Student: Which surface of the target, a PTS EIIA type-4 domain-containing protein from the Terrabacteria group, does this antibody Fv cover?

Target sequence: MSQVLIATHSTLAEGFASAIRFFKADADNVHFLNGYVATTEFERELREALEALPAGGPVVVCTDIPGGSVNQVAMRLAGEYGFLLVSGINMPLLLELAFEDDPTYETLAQTVASARAQLMLPLADIPAPEEPSAEEEGDEDEEEL

Starting Fv sequences: VH: QVQLQESGPGLVAPSQSLSITCTVSGFSLSSHHMNWVRQPPGKGLEWLGMIDTKGNPSYNSALKSRLSISKDNSKSQVFLKMNSLHTDDTARYYCARNKINYLAYWGQGTTLTVSS VL: DIVLTQSPASLSASVGETVTITCRASGNVSDVLAWYQQKQGKSPQLLVYYAFFLADGVPSRFSGSGSGTQYSLKINSLQPDDFGSYYCQHAYGNILTFGGGTKLEIK

Tutor: It covers the helix around the target's E51, the following loop through P58, a helix end at G79 to Y81, and a loop near D102. Numbering is sequential along each chain, and antibody residues are marked heavy or light. All structures and binding effects here come from computational prediction, with none measured in a laboratory.

Student: What does heavy R97K + light Y92F do?

Tutor: It is predicted to destabilize the complex greatly. Heavy R97 only grazes the target's E51, and light Y92 its A55 to G57. The mutant cannot be placed reliably, and such faint contacts do not explain why.

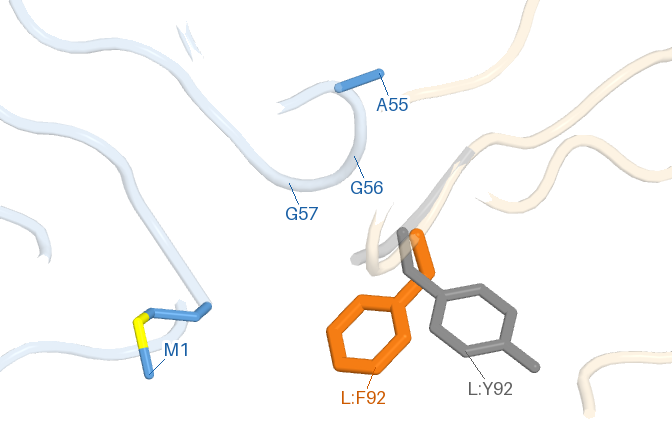
Light Y92F near the target's M1 and A55 to G57, with the old side chain gray, the new one orange and target residues blue. Dashes in these pictures mark polar contacts in a single prediction; the text counts only contacts that most of the models share.

Student: And heavy T53K + heavy R97H?

Tutor: A large predicted loss, again with no dependable binding geometry. Heavy T53, in CDR-H2, rests against the target's A52, where a charged lysine may fit poorly. However, both failures also replace heavy R97, which could support the shape of CDR-H3.

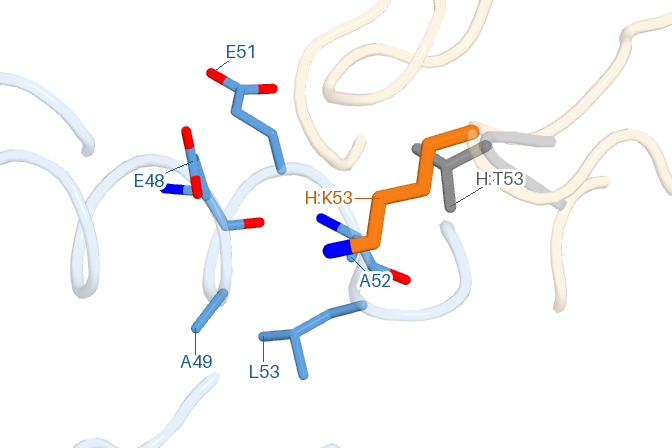
Heavy T53K, overlaid on the earlier pose, near the target's E48, E51 and A52.

Student: How does heavy S31R + light N94L fare?

Tutor: Predicted affinity is much lower, and the placement is uncertain. Heavy S31 hardly reaches the target, but light N94 in CDR-L3 touches its P54 and hydrogen-bonds to its A55 backbone. Leucine has no polar side chain to offer that loop, though the arginine could also be responsible.

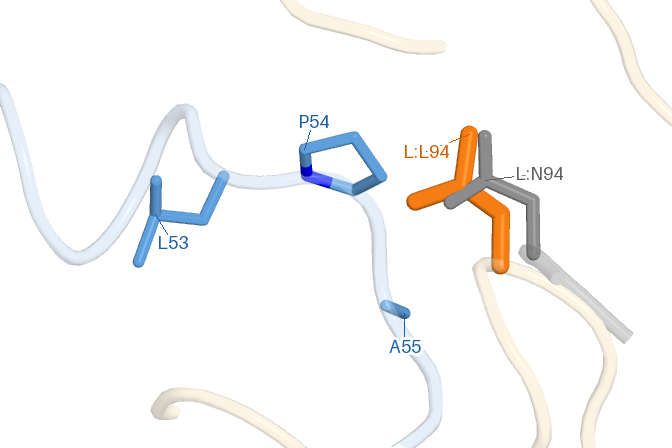
Light N94L, overlaid on the earlier pose, beside the target's L53, P54 and A55.

Student: What about heavy S31L + heavy I100L?

Tutor: That is computed to be favorable, and the mutant becomes the incumbent, the design to beat. Heavy L31 in CDR-H1 reaches the target's E48, whereas serine only brushed E51. Heavy L100 in CDR-H3 keeps isoleucine's contacts with the target's L50 and Y81 and adds F83. Leucine's branching may suit this hydrophobic patch better, but either substitution could supply the gain.

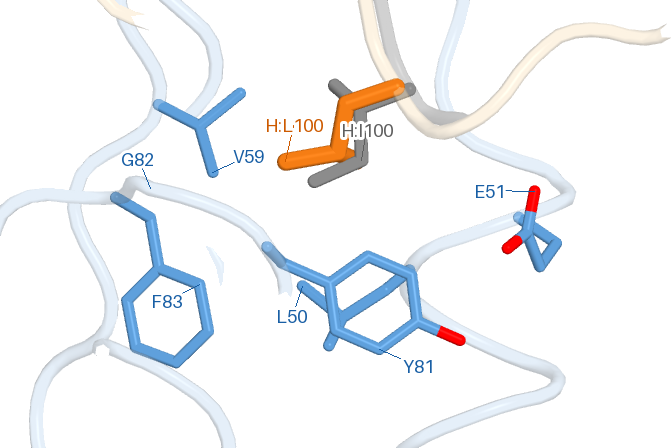
Heavy I100L among the target's L50, V59, Y81 and F83.

Student: What happens with heavy T53K + light S30K?

Tutor: The pair is predicted to destabilize the complex severely, leaving no trustworthy pose. Heavy T53 now only skims the target's E51, while light S30 in CDR-L1 touches its P58 and hydrogen-bonds to D102. Lysine complements aspartate in charge but may be too long here. Heavy T53K remains a suspect too.

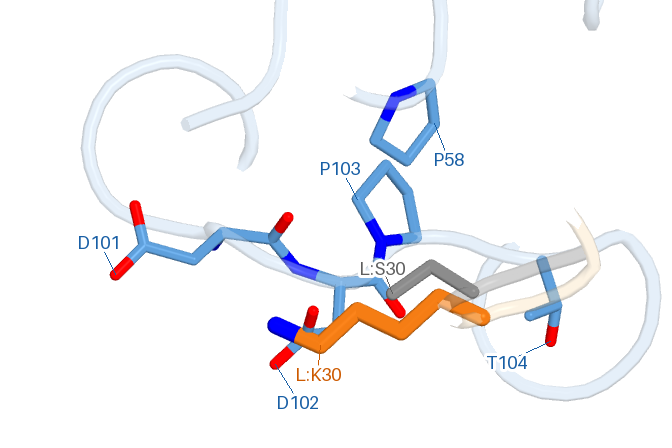
Light S30K, overlaid on the earlier pose, near the target's P58, D102 and T104.

Student: And light N94Q alone?

Tutor: A predicted gain, giving a new incumbent. Glutamine keeps the backbone-to-backbone hydrogen bond with the target's A55, gives up the other bond to that residue, and meets P54. Elsewhere, heavy N101 loses packing against the target's G56, and light S30 against P58. The longer amide may sit more comfortably, but the contacts do not clearly explain the gain.

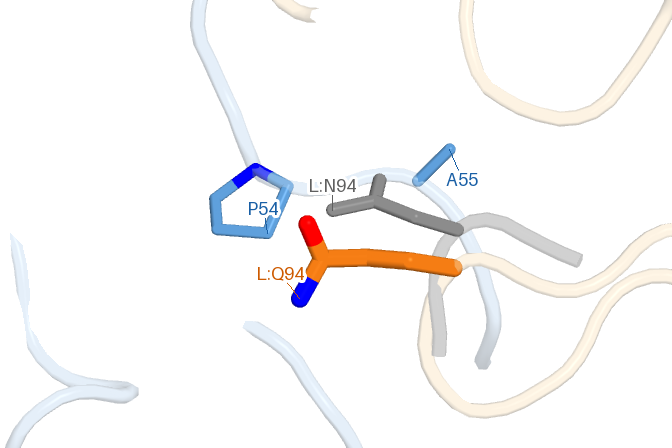
Light N94Q beside the target's P54 and A55.

Student: What comes of light Y49R + light Y92K?

Tutor: Predicted affinity is about unchanged, so the incumbent stays. At framework position light 49, arginine preserves tyrosine's hydrogen bonds to the target's G79 and E80 backbone and its packing with E80 and Y81, though not G82. Light K92 remains peripheral. Heavy L100 gains the target's V59, while light V32 and A91 lose contacts with G57, and light F53 with G79.

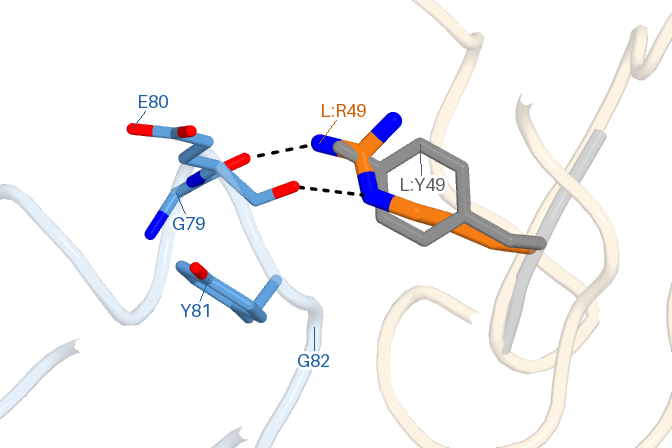
Light Y49R beside the target's G79, E80, Y81 and G82.

Student: How about light Y49E + light Y50M?

Tutor: This is computed to be highly unfavorable. Light E49 loses the backbone hydrogen bonds, and heavy K99 loses its salt bridge to the target's E80. Light M50 in CDR-L2 adds the target's F83 to tyrosine's G82 and L84 contacts. Unlike tyrosine or arginine, glutamate cannot donate to backbone carbonyls and may repel E80, making it the likelier cause.

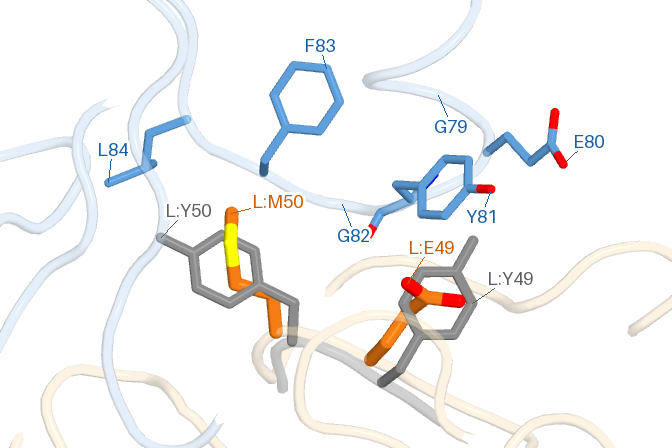
Light Y49E + light Y50M along the target's G79 to L84.

Student: And heavy K99L + light Y50E?

Tutor: The predicted loss is large, with no reliable pose. Heavy K99 lies against the target's E80 and Y81 and forms that salt bridge, which leucine cannot. Light E50 also brings negative charge to where tyrosine meets the target's G82 and L84. Either could hurt on this acidic protein.

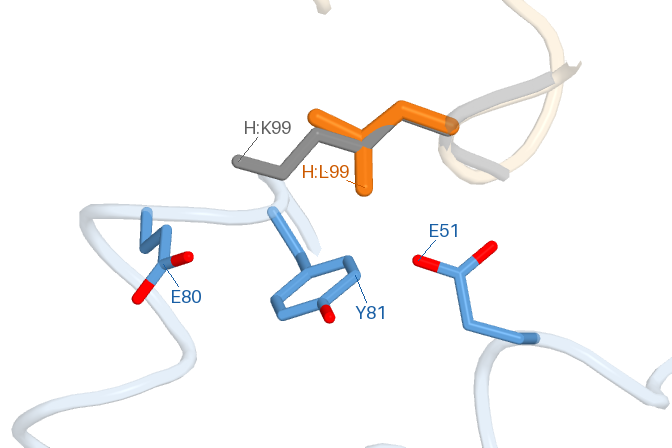
Heavy K99L, overlaid on the earlier pose, near the target's E51, E80 and Y81.

Student: What does light A91R do by itself?

Tutor: Predicted affinity is far lower, and the mutant has no convincing placement. Light A91 in CDR-L3 makes a backbone-to-backbone hydrogen bond with the target's G57. Main chains that close probably leave too little room for arginine.

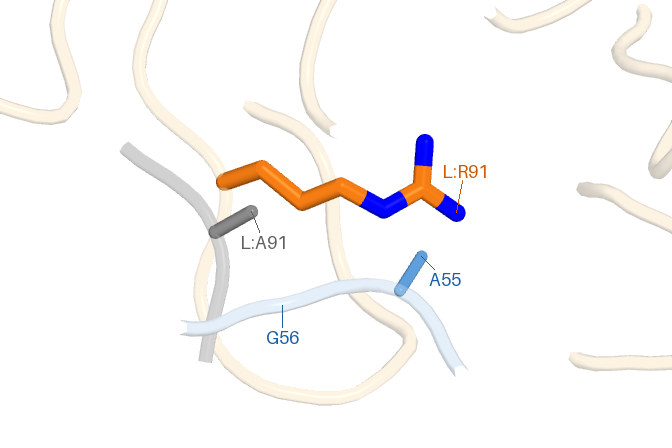
Light A91R near the target's A55 and G56.

Student: What about heavy T53I + light G93N?

Tutor: Together they are predicted to stabilize the complex, and both enter the incumbent. Heavy I53 settles against the target's A52, a nonpolar match where threonine had only a glancing contact. Light G93 merely skirted the target, but N93 hydrogen-bonds to the backbones of its M1 and G56. These additions apparently outweigh the G57 contacts lost by light V32 and A91, although their shares cannot be separated.

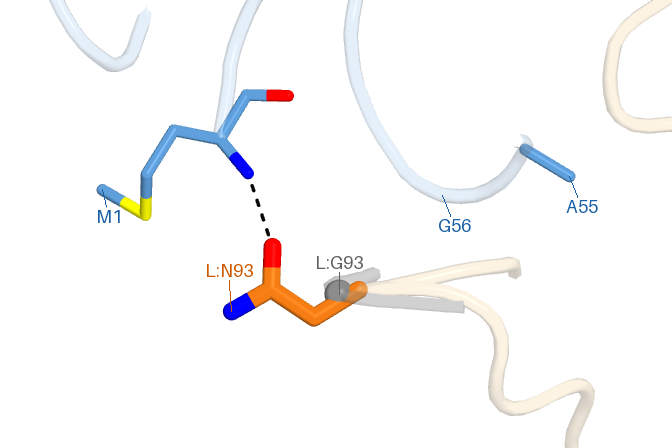
Light G93N near the target's M1, A55 and G56.

Student: And light Y50L + light N93I?

Tutor: A large predicted loss, without a credible pose. Isoleucine removes the amide that presumably bonds to the target's M1, and its branching may disturb the backbone bond to G56. Leucine also replaces the ring lying against the target's G82 and L84, so the cause is ambiguous.

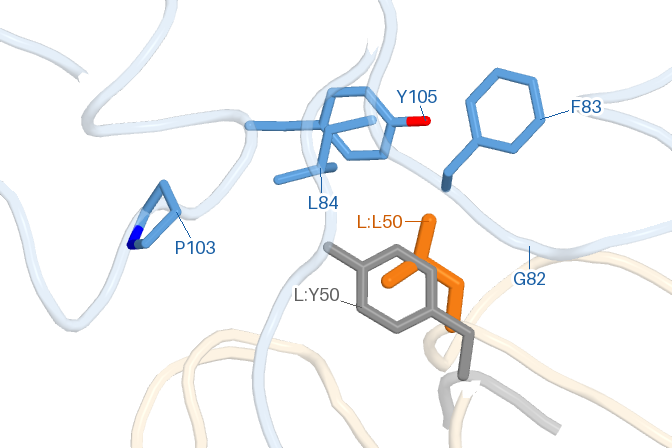
Light Y50L near the target's G82, F83 and L84.

Student: How does heavy Y102R + light F53I compare?

Tutor: It is computed to be unfavorable, though less drastically. Heavy R102 in CDR-H3 hydrogen-bonds to the target's E80 and Y81 backbone, where tyrosine only grazed Y81. But light I53 gives up phenylalanine's contact with the target's G79, and heavy L100 loses F83. The new bonds seem not to repay the lost packing.

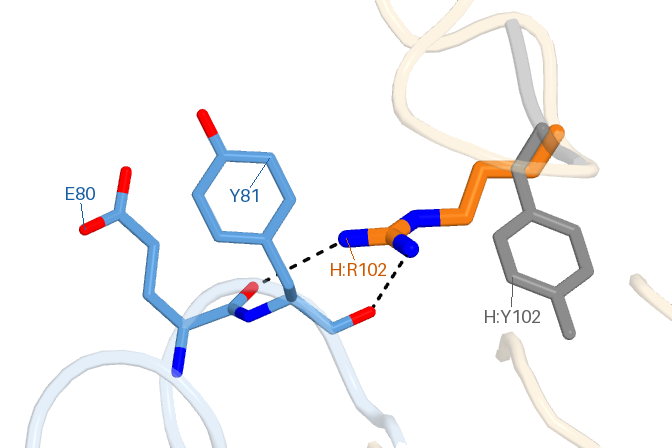
Heavy Y102R beside the target's E80 and Y81.

Student: What happens with heavy N98L + light Y50A?

Tutor: Predicted affinity is higher, and this mutant takes over as incumbent. Heavy L98, like the asparagine before it, scarcely touches the target's E51 and A55. Light A50 keeps the target's G82 and loses L84. These contacts do not explain the gain, but the ring at light 50 appears dispensable in this combination.

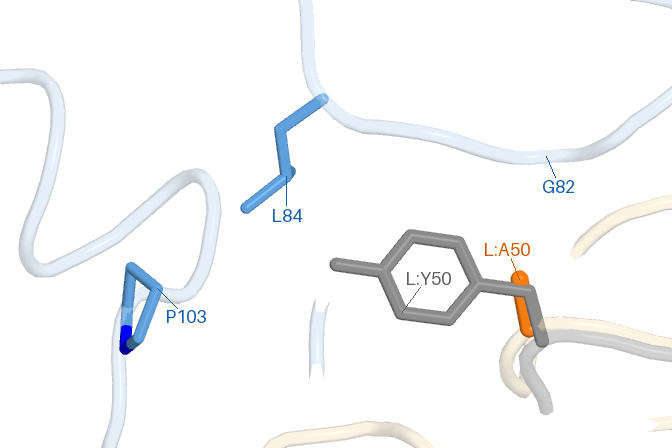
Light Y50A near the target's G82, L84 and P103.

Student: And heavy L31N + light Q94N?

Tutor: They are predicted to destabilize the complex strongly. Heavy N31 loses leucine's contact with the target's E48. Light N94 regains its extra bond to the target's A55, but light N93 loses its bond to M1. This fits the earlier predicted preference for glutamine, though heavy 31 may matter too.

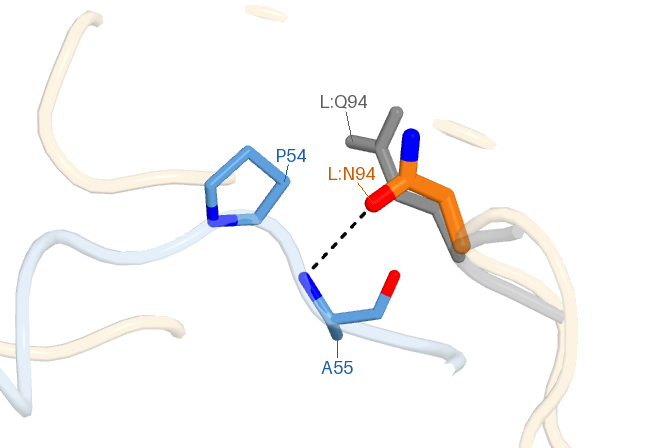
Light Q94N beside the target's P54 and A55.

Student: What about heavy L100Y + light Y92H?

Tutor: The predicted loss is large, and no dependable pose emerges. Heavy L100 nestles among the target's L50, V59, Y81 and F83, where tyrosine may be too bulky and polar. Light Y92 only brushes the target's M1 and G56, so it is the weaker suspect.

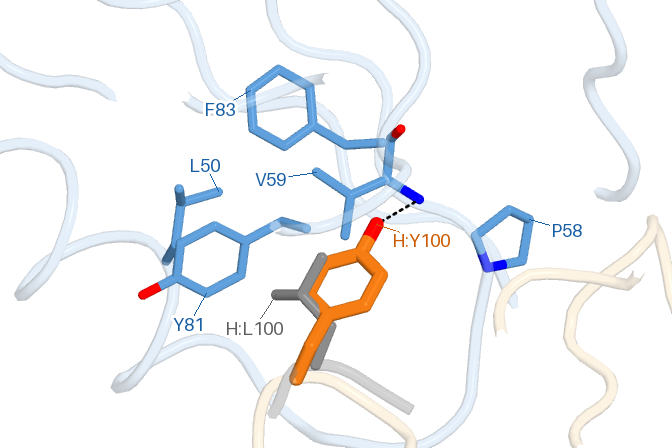
Heavy L100Y among the target's L50, V59, Y81 and F83.

Student: And light A91Y + light N93M?

Tutor: That is computed to be very unfavorable, with the pose unresolved. Light A91 now just skims the target's G56 and G57, but tyrosine could crowd the site, as arginine seems to. Methionine also removes the light N93 amide near the target's M1.

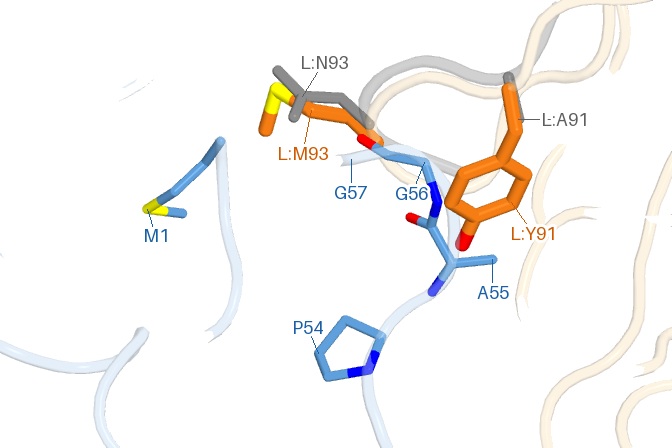
Light N93M + light A91Y, overlaid on the earlier pose, near the target's M1 and P54 to G57.

Student: Which design is best overall?

Tutor: The incumbent carrying heavy S31L + T53I + N98L + I100L and light Y50A + G93N + N94Q. Its interface is confidently modelled, and its predicted affinity is much higher than at the start.

Final sequences: VH: QVQLQESGPGLVAPSQSLSITCTVSGFSLSLHHMNWVRQPPGKGLEWLGMIDIKGNPSYNSALKSRLSISKDNSKSQVFLKMNSLHTDDTARYYCARLKLNYLAYWGQGTTLTVSS VL: DIVLTQSPASLSASVGETVTITCRASGNVSDVLAWYQQKQGKSPQLLVYAAFFLADGVPSRFSGSGSGTQYSLKINSLQPDDFGSYYCQHAYNQILTFGGGTKLEIK

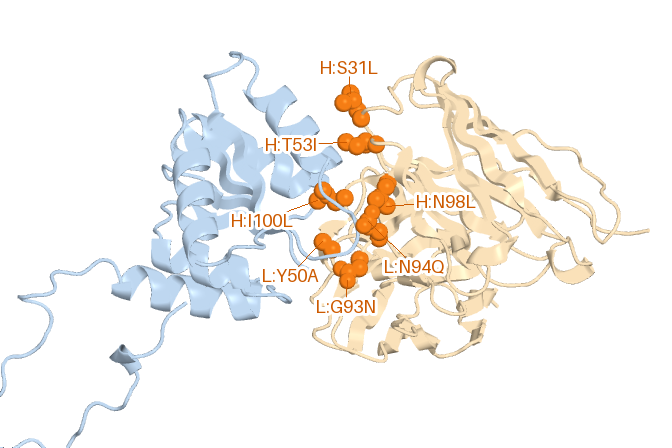
The whole final complex, with the target pale blue, the binder pale orange and side chains that differ from the start as orange spheres.

Student: So what does this target want from a binder?

Tutor: The predictions favor aliphatic side chains along the helix around E51: leucine at heavy 31, isoleucine at heavy 53, and leucine at heavy 100 in the neighboring hydrophobic patch. Around the target's E80, they favor lysine at heavy 99, a hydrogen-bond donor at light 49 and phenylalanine at light 53, with alanine sufficing at light 50.

The target's L53 to G57 loop offers mainly backbone, met by polar residues: heavy H33 and N101, light N93 and Q94. Light S30 holds on to the target's D102.

The predictions disfavor bulk at light 91 and heavy 100, acids near the target's E80, nonpolar replacements at light 93 and 94, lysine at heavy 53, and replacing heavy R97. Only light N94Q and light A91R appear alone, so the other preferences are inferred from pairs or from contacts that persist.